Fitting a nanobody to a RelE/ParE family toxin

The surface this nanobody covers is formed mostly by helices, with a short stretch of strand alongside, and it mixes hydrophobic, polar and charged side chains. It belongs to a RelE/ParE family toxin from a type II toxin-antitoxin system in Atopobiaceae. All structures and binding outcomes here are computer predictions, not measurements.

The target sequence, which may be one domain of the protein: MELVWSPVAVDELNAGADCIESELASPMAARRLVDSVVEKAQLFADALGAGMALRTLNGVDTGYRYMLSGNWMVFLKRYNGRALVVRVLCAKSDYMKTLFGEASG

The starting nanobody: QVQLQESGGGLVMTGGSLRLSCAVSGRTSDNMIIAWFRQAPGKEREFVSGMNLLIGFTYSADSVKDRFTISRDKTKNTVYLQMNSLKPEDTAVYYCAADPRRDRLRSTRPEDYDYWGQGTQVTVSS

Structure prediction before any mutation:
């Protein structure tokens, strides 16, 4: 199916790659991250059942799927015959808060 | 090893339209970013519009996003910049640039682009 990238996800992957490049002084590591995320997103678009269901602690299906690339999580959805890359976030971040906002004060 | 050739510049009246072309040749692939930059006399080169050829993502500077559209003809290895509703402040030399490194999905900074065309002049008269 067609794969579409949200502007936010593009910027988040760029930021991740920039961080790797500056911290590791390695354009090759940055390229590997970008290549891996793009490949996994394409796999999600091409294969039914690709990606893991993202669930709350109570087991409620959030409607998002995700895929892993090293320390990075790629959050995706399918609708209307399209696959959408919604966010690209560090696995160590508070990604549930980023995706859904603060659940309580 | 990537070669870029711009064309389509010229003189146009305020409110008019032009379509710039960037022919891409050499060691090319779908795995690169093509962007348009412009430079007016006495000013720094500034980002106009870009396209990631691998994922099809396009992006434009706020000042032009409602008037300029970047597009691609894969069969001709050509990227276009359709410029509508032109204004005198759009007068500049327009450059096509390429970043084939694939270590980012987009950039608006000239220093991130390794290959540059020679430029085409766009002059918008009042």
């Amino acid at each position: 199916m067609e794969l579409v990238w949200s502007p936010v996800a593009v910027d988040e992957l760029n930021a991740g790659a920039d961080c790797i490049e500056s911290e590791l002084a390695s354009p090759m590591a940055a390229r590997r991250l970008v290549d891996s995320v793009v490949e996994k997103a394409q796999l999600f678009a091409d294969a039914l059942g690709a990606g893991m269901a993202l669930r709350t602690l109570n087991g409620v299906d959030t409607g998002y799927r995700y895929m892993l690339s090293g320390n990075w999580m790629v959050f995706l959805k399918r609708y209307n015959g399209r696959a959408l890359v919604v966010r690209v976030l560090c696995a160590k971040s508070d990604y549930m808060k980023t995706l859904f906002g603060e659940a309580s004060g | 090893q990537v070669q870029l050739q711009e064309s389509g510049g010229g003189l146009v009246m305020t409110g008019g339209s032009l379509r710039l072309s960037c022919a891409v040749s050499g060691r090319t692939s779908d795995n690169m970013i093509i962007a348009w930059f412009r430079q007016a006399p006495g000013k720094e080169r500034e980002f106009v519009s870009g396209m990631n050829l691998l994922i099809g993502f396009t992006y434009s500077a706020d000042s032009v996003k409602d008037r300029f559209t970047i597009s691609r003809d894969k069969t001709k290895n050509t990227v276009y910049l359709q410029m509508n509703s032109l204004k005198p402040e759009d007068t500049a030399v327009y450059y096509c640039a390429a970043d084939p490194r694939r270590d980012r999905l987009r950039s608006t900074r000239p220093e991130d682009y390794d290959y540059w065309g020679q430029g085409t002049q766009v002059t918008v008269s009042s």

Numbering runs sequentially along each chain, not by an antibody scheme. Every change is in one of the binder's loops, CDR1, CDR2 or CDR3, and each step starts from the best design so far.

Binder Asn31, in CDR1, has no steady contact with the target. Would Asn31Asp help or hurt the interaction? It is predicted to help, and it is kept. Asp31 makes no steady contact either, but binder Arg101 gains a backbone hydrogen bond to target Arg31, and binder Arg104 settles against target Asn14 and Ala17. The new charge may act indirectly, by adjusting how CDR3 sits.

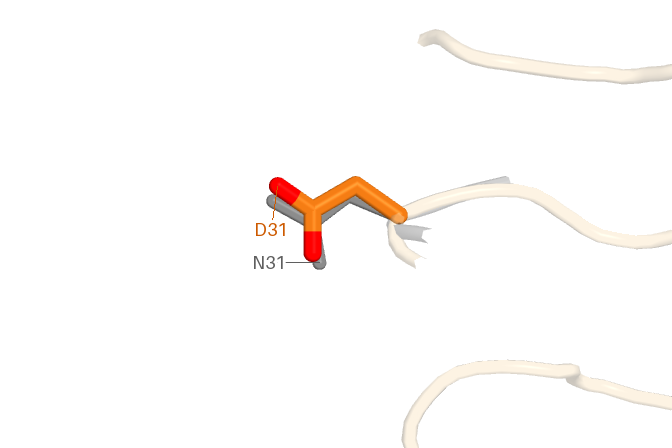
Asn31Asp has no target residue near enough to draw; close-ups show the old side chain in gray, the new one in orange and any target residues in blue. Each close-up shows one of several predicted models, with close polar atoms joined by dashes; the text goes by what most predictions agree on, which may be fewer bonds.

In CDR2, Phe57 rests on target Pro7 and Val10. In CDR3, Arg104 forms salt bridges with target Asp18 and Glu21, Leu105 nestles among target Trp5, Val10, Leu13 and Val34, and Arg106 pairs with target Asp11. Would the Phe57Met/Arg104Leu/Leu105Pro/Arg106Leu variant bind less well than the best design so far? Yes, far less well by prediction, so it is dropped. It cannot be placed reliably on the target. Leucines cannot replace the salt bridges, and proline may distort the loop, but the effects cannot be separated.

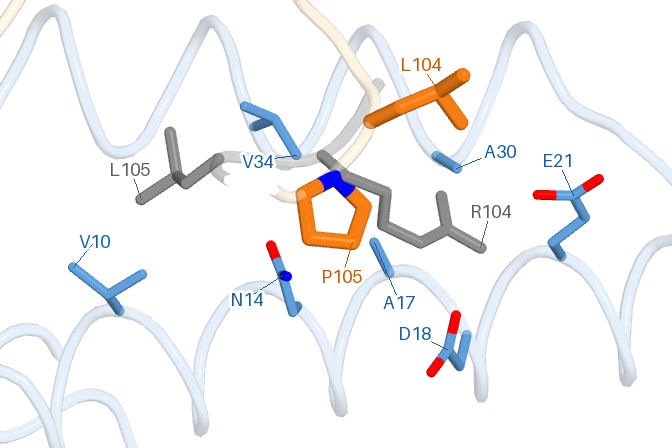
Arg104Leu and Leu105Pro, overlaid on the earlier pose, with target Val10, Asn14, Asp18 and Glu21.

Arg102, also in CDR3, lies near the like charge of target Arg31, while binder Arg104 and Leu105 hold their acidic and hydrophobic partners. Would Arg102His/Arg104Ile/Leu105Met hurt how this binder sticks? Yes, it is predicted to hurt badly, and it is set aside. No dependable binding pose emerges. Any relief of repulsion at position 102 seems to be outweighed by what the changes give up together.

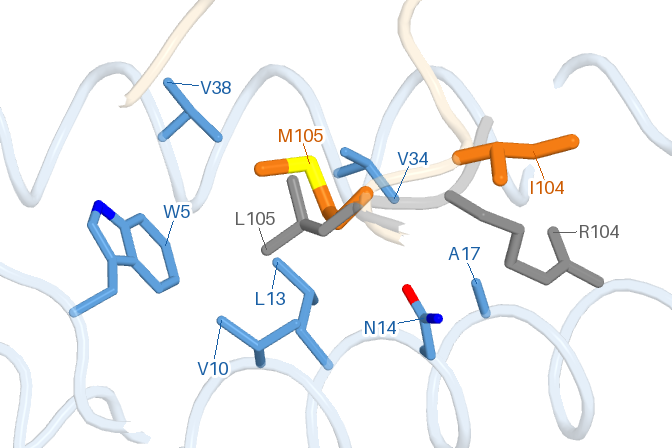
Leu105Met and Arg104Ile, overlaid on the earlier pose, with target Trp5, Val10, Leu13 and Ala17.

Binder Met32 and Ile34 in CDR1, and Pro100 and Arg109 in CDR3, make no lasting target contact. Is Met32Tyr/Ile34Val/Pro100Val/Arg109Ser neutral as far as binding goes? No, it is computed to be beneficial, and all four changes carry forward. The new residues also stay off the target, so contacts do not explain the gain. A shift in loop shape is one possibility.

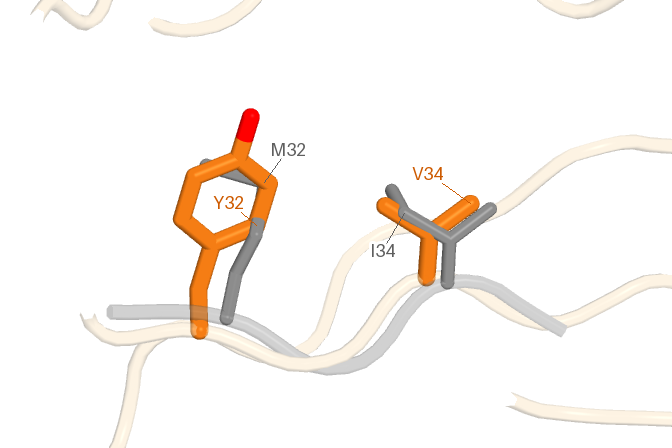
Met32Tyr and Ile34Val, with no target residue near enough to draw.

Leu54 in CDR2 leans on target Val38, and binder Phe57, Arg104 and Leu105 retain the contacts described above. In what direction, if any, would Leu54Met/Phe57Asn/Arg104Phe/Leu105Tyr move binding? Sharply downward in the prediction, so it is not kept. Its placement is uncertain. Lost salt bridges, a polar residue facing hydrophobic surface and extra bulk at position 105 could all contribute.

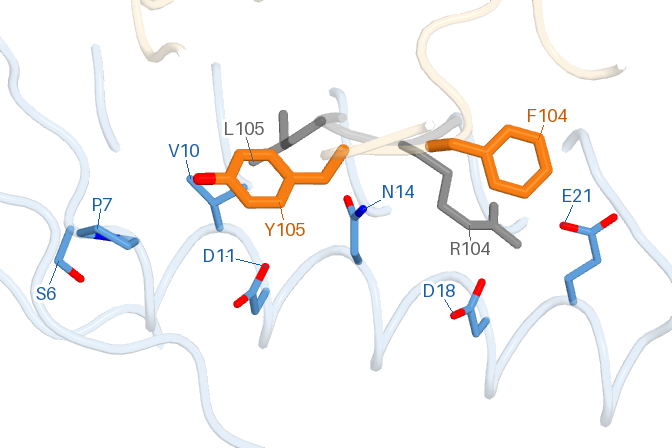
Leu105Tyr and Arg104Phe, overlaid on the earlier pose, with target Pro7, Val10, Asp18 and Glu21.

In the best design so far, Arg101 in CDR3 only grazes target Arg31. Would Arg101Tyr help or hurt the interaction? It is expected to hurt a great deal, and arginine stays. Tyrosine grazes the same residue, so direct contacts leave the loss unexplained. The arginine may help hold the loop in shape.

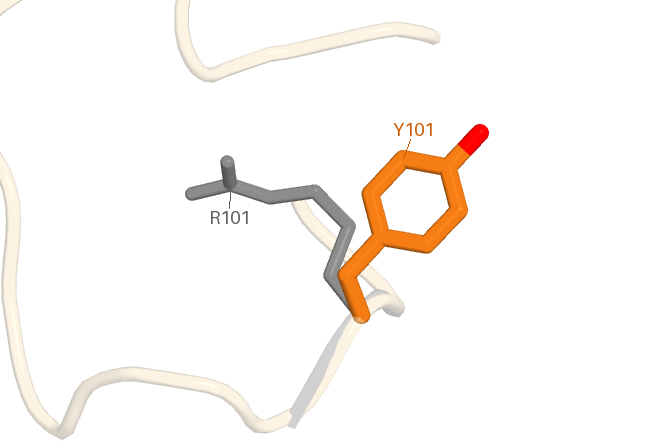
Arg101Tyr, with no target residue near enough to draw.

Asp103 in CDR3 lies against target Ala30 and Arg31, near the like charge of Glu21. Binder Phe57 and Leu105 cover hydrophobic surface, and Arg104 holds its salt bridges. Would the Phe57Tyr/Asp103Glu/Arg104Gly/Leu105Ile variant bind less well? Yes, predicted binding is much weaker, and it is discarded. There is no trustworthy pose to inspect. Three changes are chemically mild, which casts suspicion on the glycine, though this step does not isolate it.

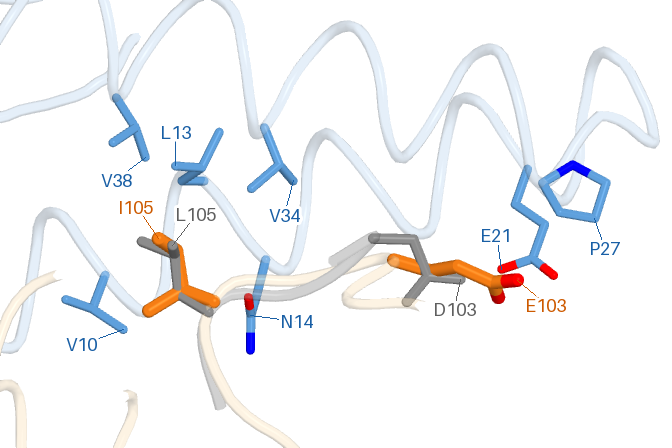
Leu105Ile and Asp103Glu with target Val10, Leu13, Glu21 and Pro27.

Binder Arg104 stretches along target Asn14 and Ala17 and pairs with Asp18 and Glu21. Would Arg104Leu alone hurt how the binder sticks? Yes, it is predicted to hurt severely, so arginine remains. This one change is enough to leave the binder without a convincing pose. Leucine offers packing surface but lacks the reach and positive charge that the acidic patch probably requires.

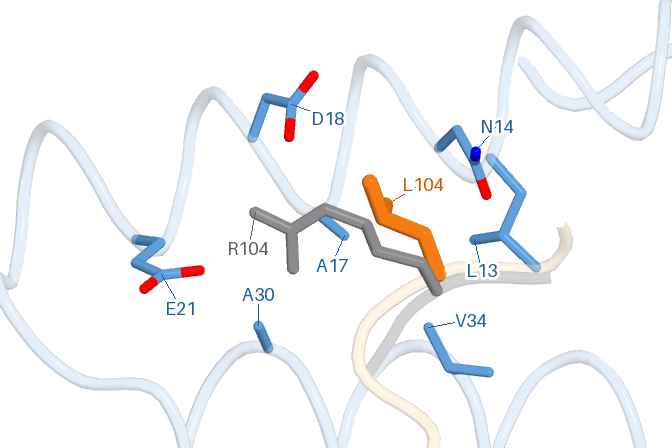
Arg104Leu, overlaid on the earlier pose, with target Asn14, Ala17, Asp18 and Glu21.

Binder Asp103 and Arg104 both sit by target Glu21, while binder Phe57 and Leu105 share target Val10. Is Phe57Met/Asp103Lys/Arg104Tyr/Leu105Ile neutral for binding? No, it is modelled as strongly detrimental and is dropped. Lys103 forms a salt bridge with target Glu21, and Tyr104 hydrogen bonds to target Asp18. However, the Arg104 salt bridges are gone, Met57 misses target Pro7, Ile105 misses target Val34, and binder Arg102 stops resting on target Arg31. The new polar contacts apparently cannot repay those losses.

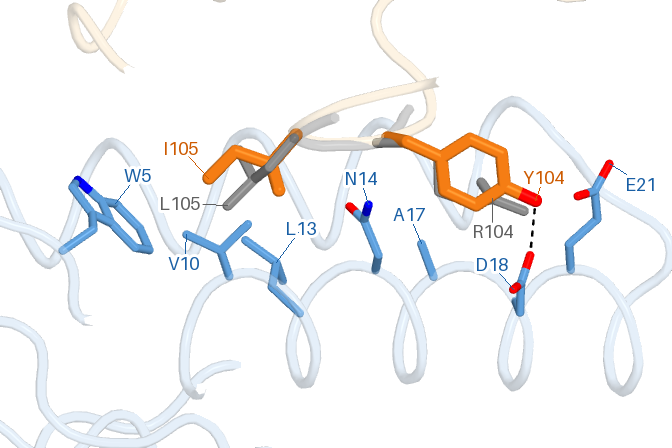
Leu105Ile and Arg104Tyr with target Trp5, Val10, Leu13, Asp18 and Glu21.

Within CDR3, Asp103 touches target Ala30 and Arg31, whereas binder Asp99, Glu111 and Asp112 have no steady target partner. In what direction, if any, would Asp99Asn/Asp103His/Glu111Ser/Asp112Glu move binding? Steeply downward, as computed, and none of the changes is kept. His103 adds contact with target Ala17 and a hydrogen bond to Glu21, but binder Arg104 loses its packing along target Asn14, Ala17 and Asp18. Histidine may crowd its neighbour, or the other changes may reshape the loop.

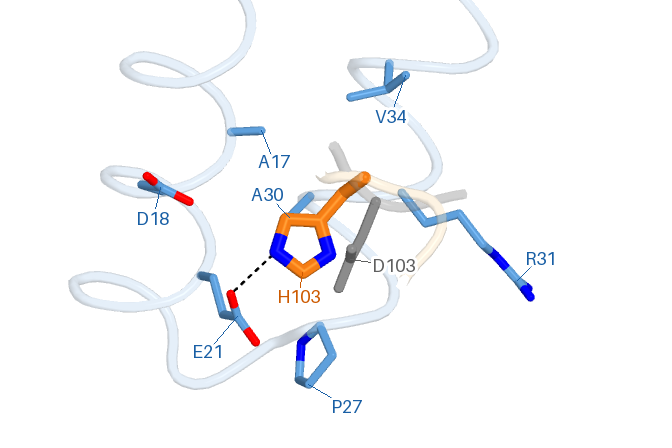
Asp103His with target Ala17, Glu21, Ala30 and Arg31.

Ile55 in CDR2 fits against target Trp5 and Val38. Would Ile55Asn help or hurt the interaction? It is predicted to hurt greatly, so isoleucine stays. The binder no longer finds a well-defined position. Asparagine is not much smaller but is polar, which suggests that this spot needs a hydrophobic partner.

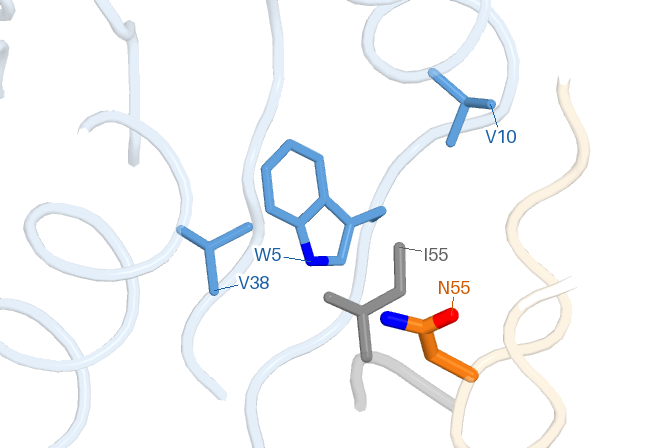
Ile55Asn with target Trp5, Val10 and Val38.

Binder Arg102 now rests on target Arg31 and forms a salt bridge with Asp35, while binder Phe57, Arg104 and Leu105 keep their usual partners. Would the Phe57Ala/Arg102Leu/Arg104Lys/Leu105Pro variant bind less well? Yes, it is expected to bind far less well and is set aside. No reliable complex is obtained. Lysine preserves the charge at position 104, but with a ring and another charge removed and a proline added, its own merit cannot be judged.

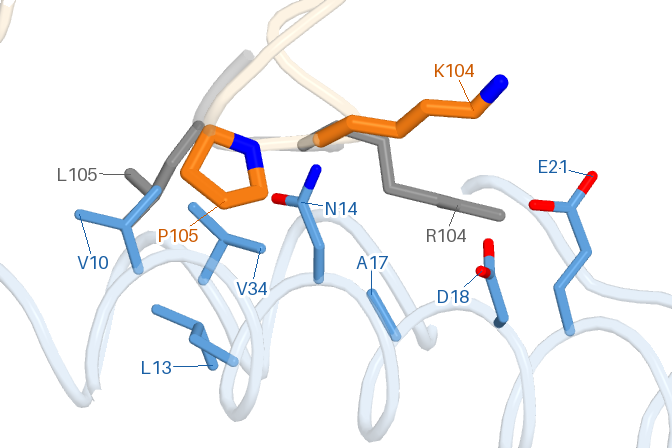
Leu105Pro and Arg104Lys, overlaid on the earlier pose, with target Val10, Leu13, Asp18 and Glu21.

Gly56 in CDR2 and Asp112 in CDR3 lack steady target contacts, and binder Asp103 still meets target Ala30 and Arg31. Would Gly56Asn/Asp103Glu/Asp112Glu hurt how this binder sticks? No, it is actually predicted to help, and all three changes carry forward. Glu103 touches target Pro27 instead and remains near Glu21, while binder Asn56 and Glu112 make no steady contact. The longer acid may fit better, but no single change can take the credit. Asp103Glu and Asp112Glu each appear in an earlier losing variant, so a poor combination need not condemn its parts.

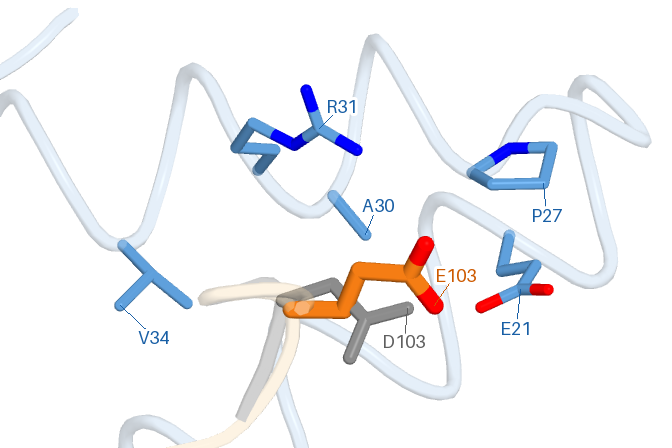
Asp103Glu with target Glu21, Pro27, Ala30 and Arg31.

Binder Glu103 now lies on target Pro27, near the negative charge of Glu21. Is Glu103His neutral as far as binding goes? No, it is predicted to be detrimental, and glutamate stays. Histidine touches both target Pro27 and Arg31 and removes the like-charge pairing, so the contacts do not explain the decline. Perhaps an acid benefits from the positive charges nearby, on target Arg31 and in its own loop.

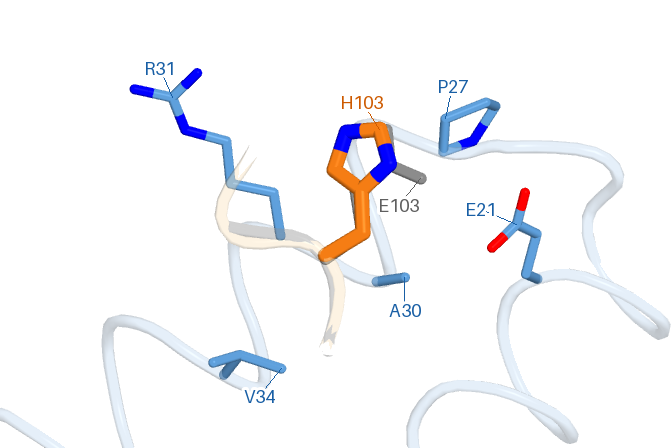
Glu103His with target Glu21, Pro27 and Arg31.

Binder Leu105 sits among target Trp5, Val10, Leu13 and Val34, with a backbone hydrogen bond to Asn14. In what direction, if any, would Leu105Phe move binding? Far downward, by prediction, so leucine is retained. The variant cannot be positioned with confidence. Both side chains are hydrophobic, so the likely problem is shape: a broad, rigid ring may not fit where leucine does.

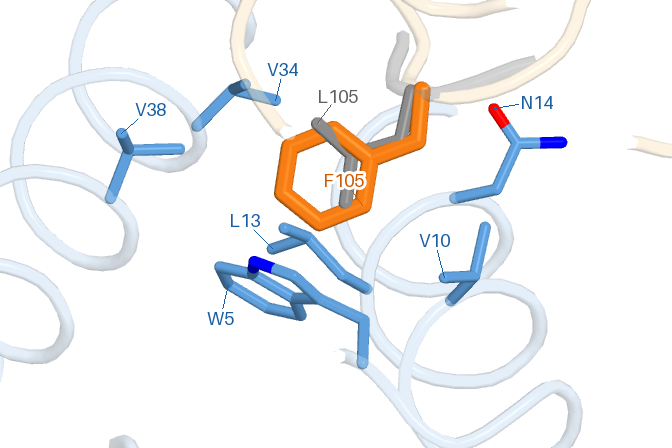
Leu105Phe with target Trp5, Val10, Leu13 and Val34.

Binder Ile55 and Leu105 both touch target Trp5, and binder Arg102 pairs with target Asp35. Would Ile55Glu/Arg102Tyr/Leu105Ser help or hurt the interaction? It hurts heavily in the prediction and is discarded. No clear binding arrangement is found. Putting charged or polar groups against hydrophobic surface is probably costly, in line with Ile55Asn, and tyrosine cannot keep the salt bridge.

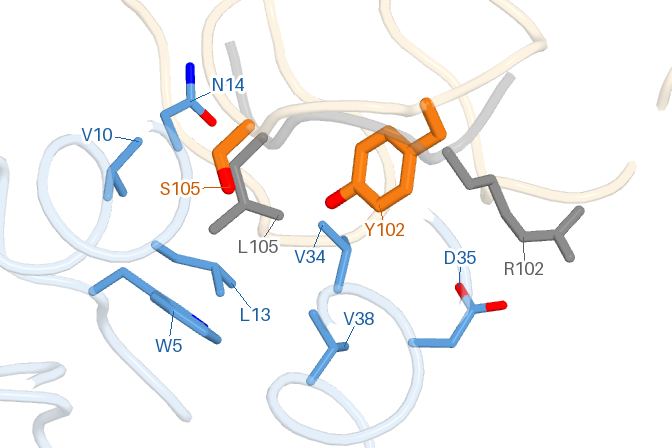
Leu105Ser and Arg102Tyr, overlaid on the earlier pose, with target Trp5, Leu13, Val34 and Asp35.

Binder Glu103 rests against the nonpolar ring of target Pro27. Would the Glu103Ile variant bind less well than the best design so far? Yes, its computed binding is far weaker, and it is dropped. Isoleucine still touches Pro27, but binder Arg102 loses its packing against target Arg31. Removing the charge or branching close to the backbone may unsettle this stretch of loop.

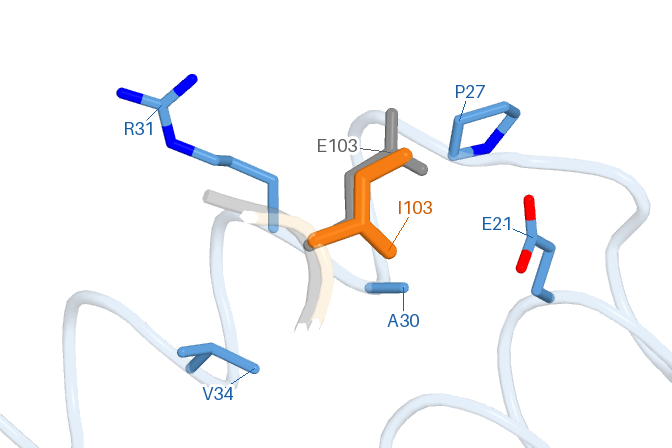
Glu103Ile with target Glu21, Pro27 and Arg31.

Binder Ile55 and Phe57 cover target Trp5, Val38, Pro7 and Val10. Binder Arg101 has its backbone hydrogen bond to target Arg31, and binder Arg104 its salt bridges. Would Ile55Val/Phe57Thr/Arg101Tyr/Arg104Gln hurt how the binder sticks? Yes, the predicted loss is large, and it is not kept. The pose is too uncertain to read. Arg101Tyr is damaging alone in an earlier design, and smaller CDR2 side chains and an uncharged position 104 may add to the harm.

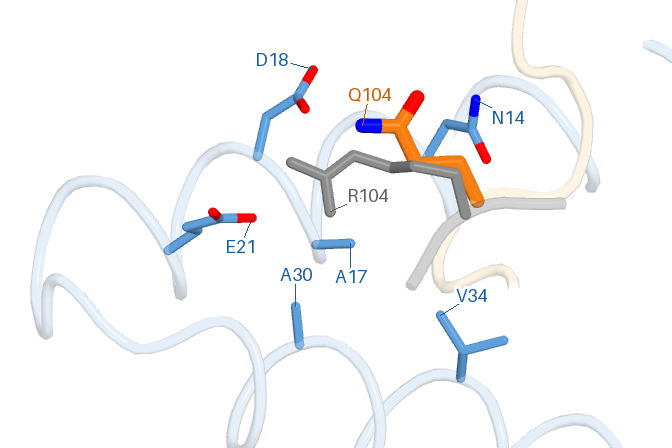
Arg104Gln, overlaid on the earlier pose, with target Asn14, Ala17, Asp18 and Glu21.

Binder Glu103 touches target Pro27, beside the stretch of helix that binder Arg104 covers. Is Glu103Trp neutral for binding? No, it is predicted to be very detrimental, so glutamate remains. Tryptophan spreads over target Ala17, Asp18, Glu21, Ala30 and Arg31, while binder Arg104 loses its packing along target Asn14, Ala17 and Asp18. The large ring seems to gain its contacts at the expense of a more valuable neighbour.

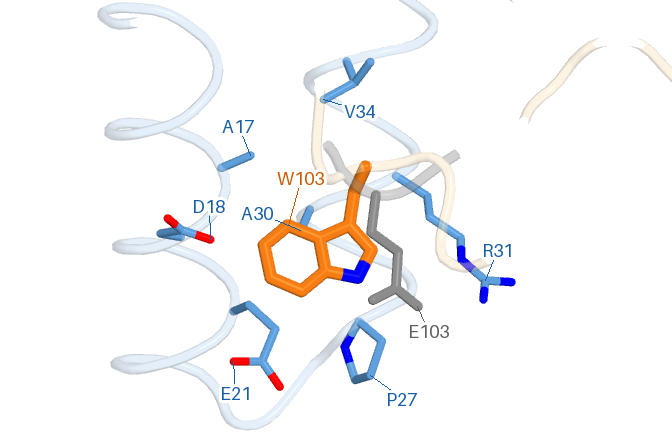
Glu103Trp with target Ala17, Asp18, Glu21, Ala30 and Arg31.

The best design overall carries Asn31Asp/Met32Tyr/Ile34Val/Gly56Asn/Pro100Val/Asp103Glu/Arg109Ser/Asp112Glu. It is predicted to bind far better than the starting nanobody, and its interface is modelled with confidence.

Its sequence: QVQLQESGGGLVMTGGSLRLSCAVSGRTSDDYIVAWFRQAPGKEREFVSGMNLLINFTYSADSVKDRFTISRDKTKNTVYLQMNSLKPEDTAVYYCAADVRRERLRSTSPEEYDYWGQGTQVTVSS

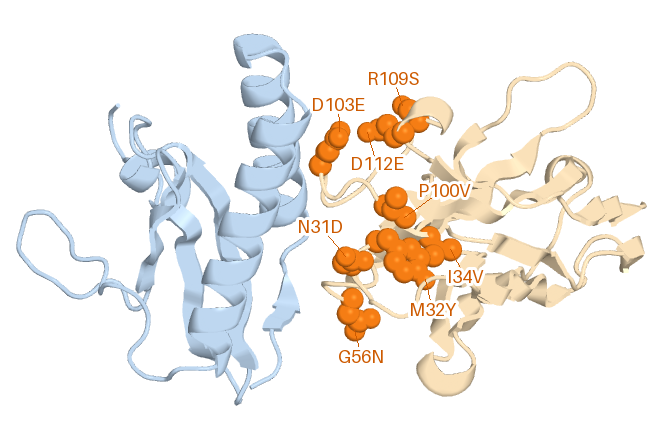
The whole final complex, with the target in pale blue, the binder in pale orange and side chains that differ from the start as orange spheres.

Against this target, the predictions favor a binder that covers the hydrophobic patch with well-fitting nonpolar side chains. Binder Leu105 fills the space among target Trp5, Val10, Leu13 and Val34, and binder Ile55 covers target Trp5 and Val38. Single changes argue against an aromatic ring at 105 or a polar residue at 55. Binder Leu54 and Phe57 extend this cover, though neither is tested alone.

The predictions also favor arginines facing the target's acids. The clearest case is binder Arg104 with target Asp18 and Glu21. Binder Arg102 and Arg106 pair with target Asp35 and Asp11, but they are changed only in combinations. Position 101 prefers arginine to tyrosine despite its light contact. Position 103 does best with an acid, and hydrophobic or bulky replacements are best avoided because they appear to disturb the neighbouring arginines. The predicted gains come from keeping this core intact and changing mostly loop residues that have no steady contact with the target.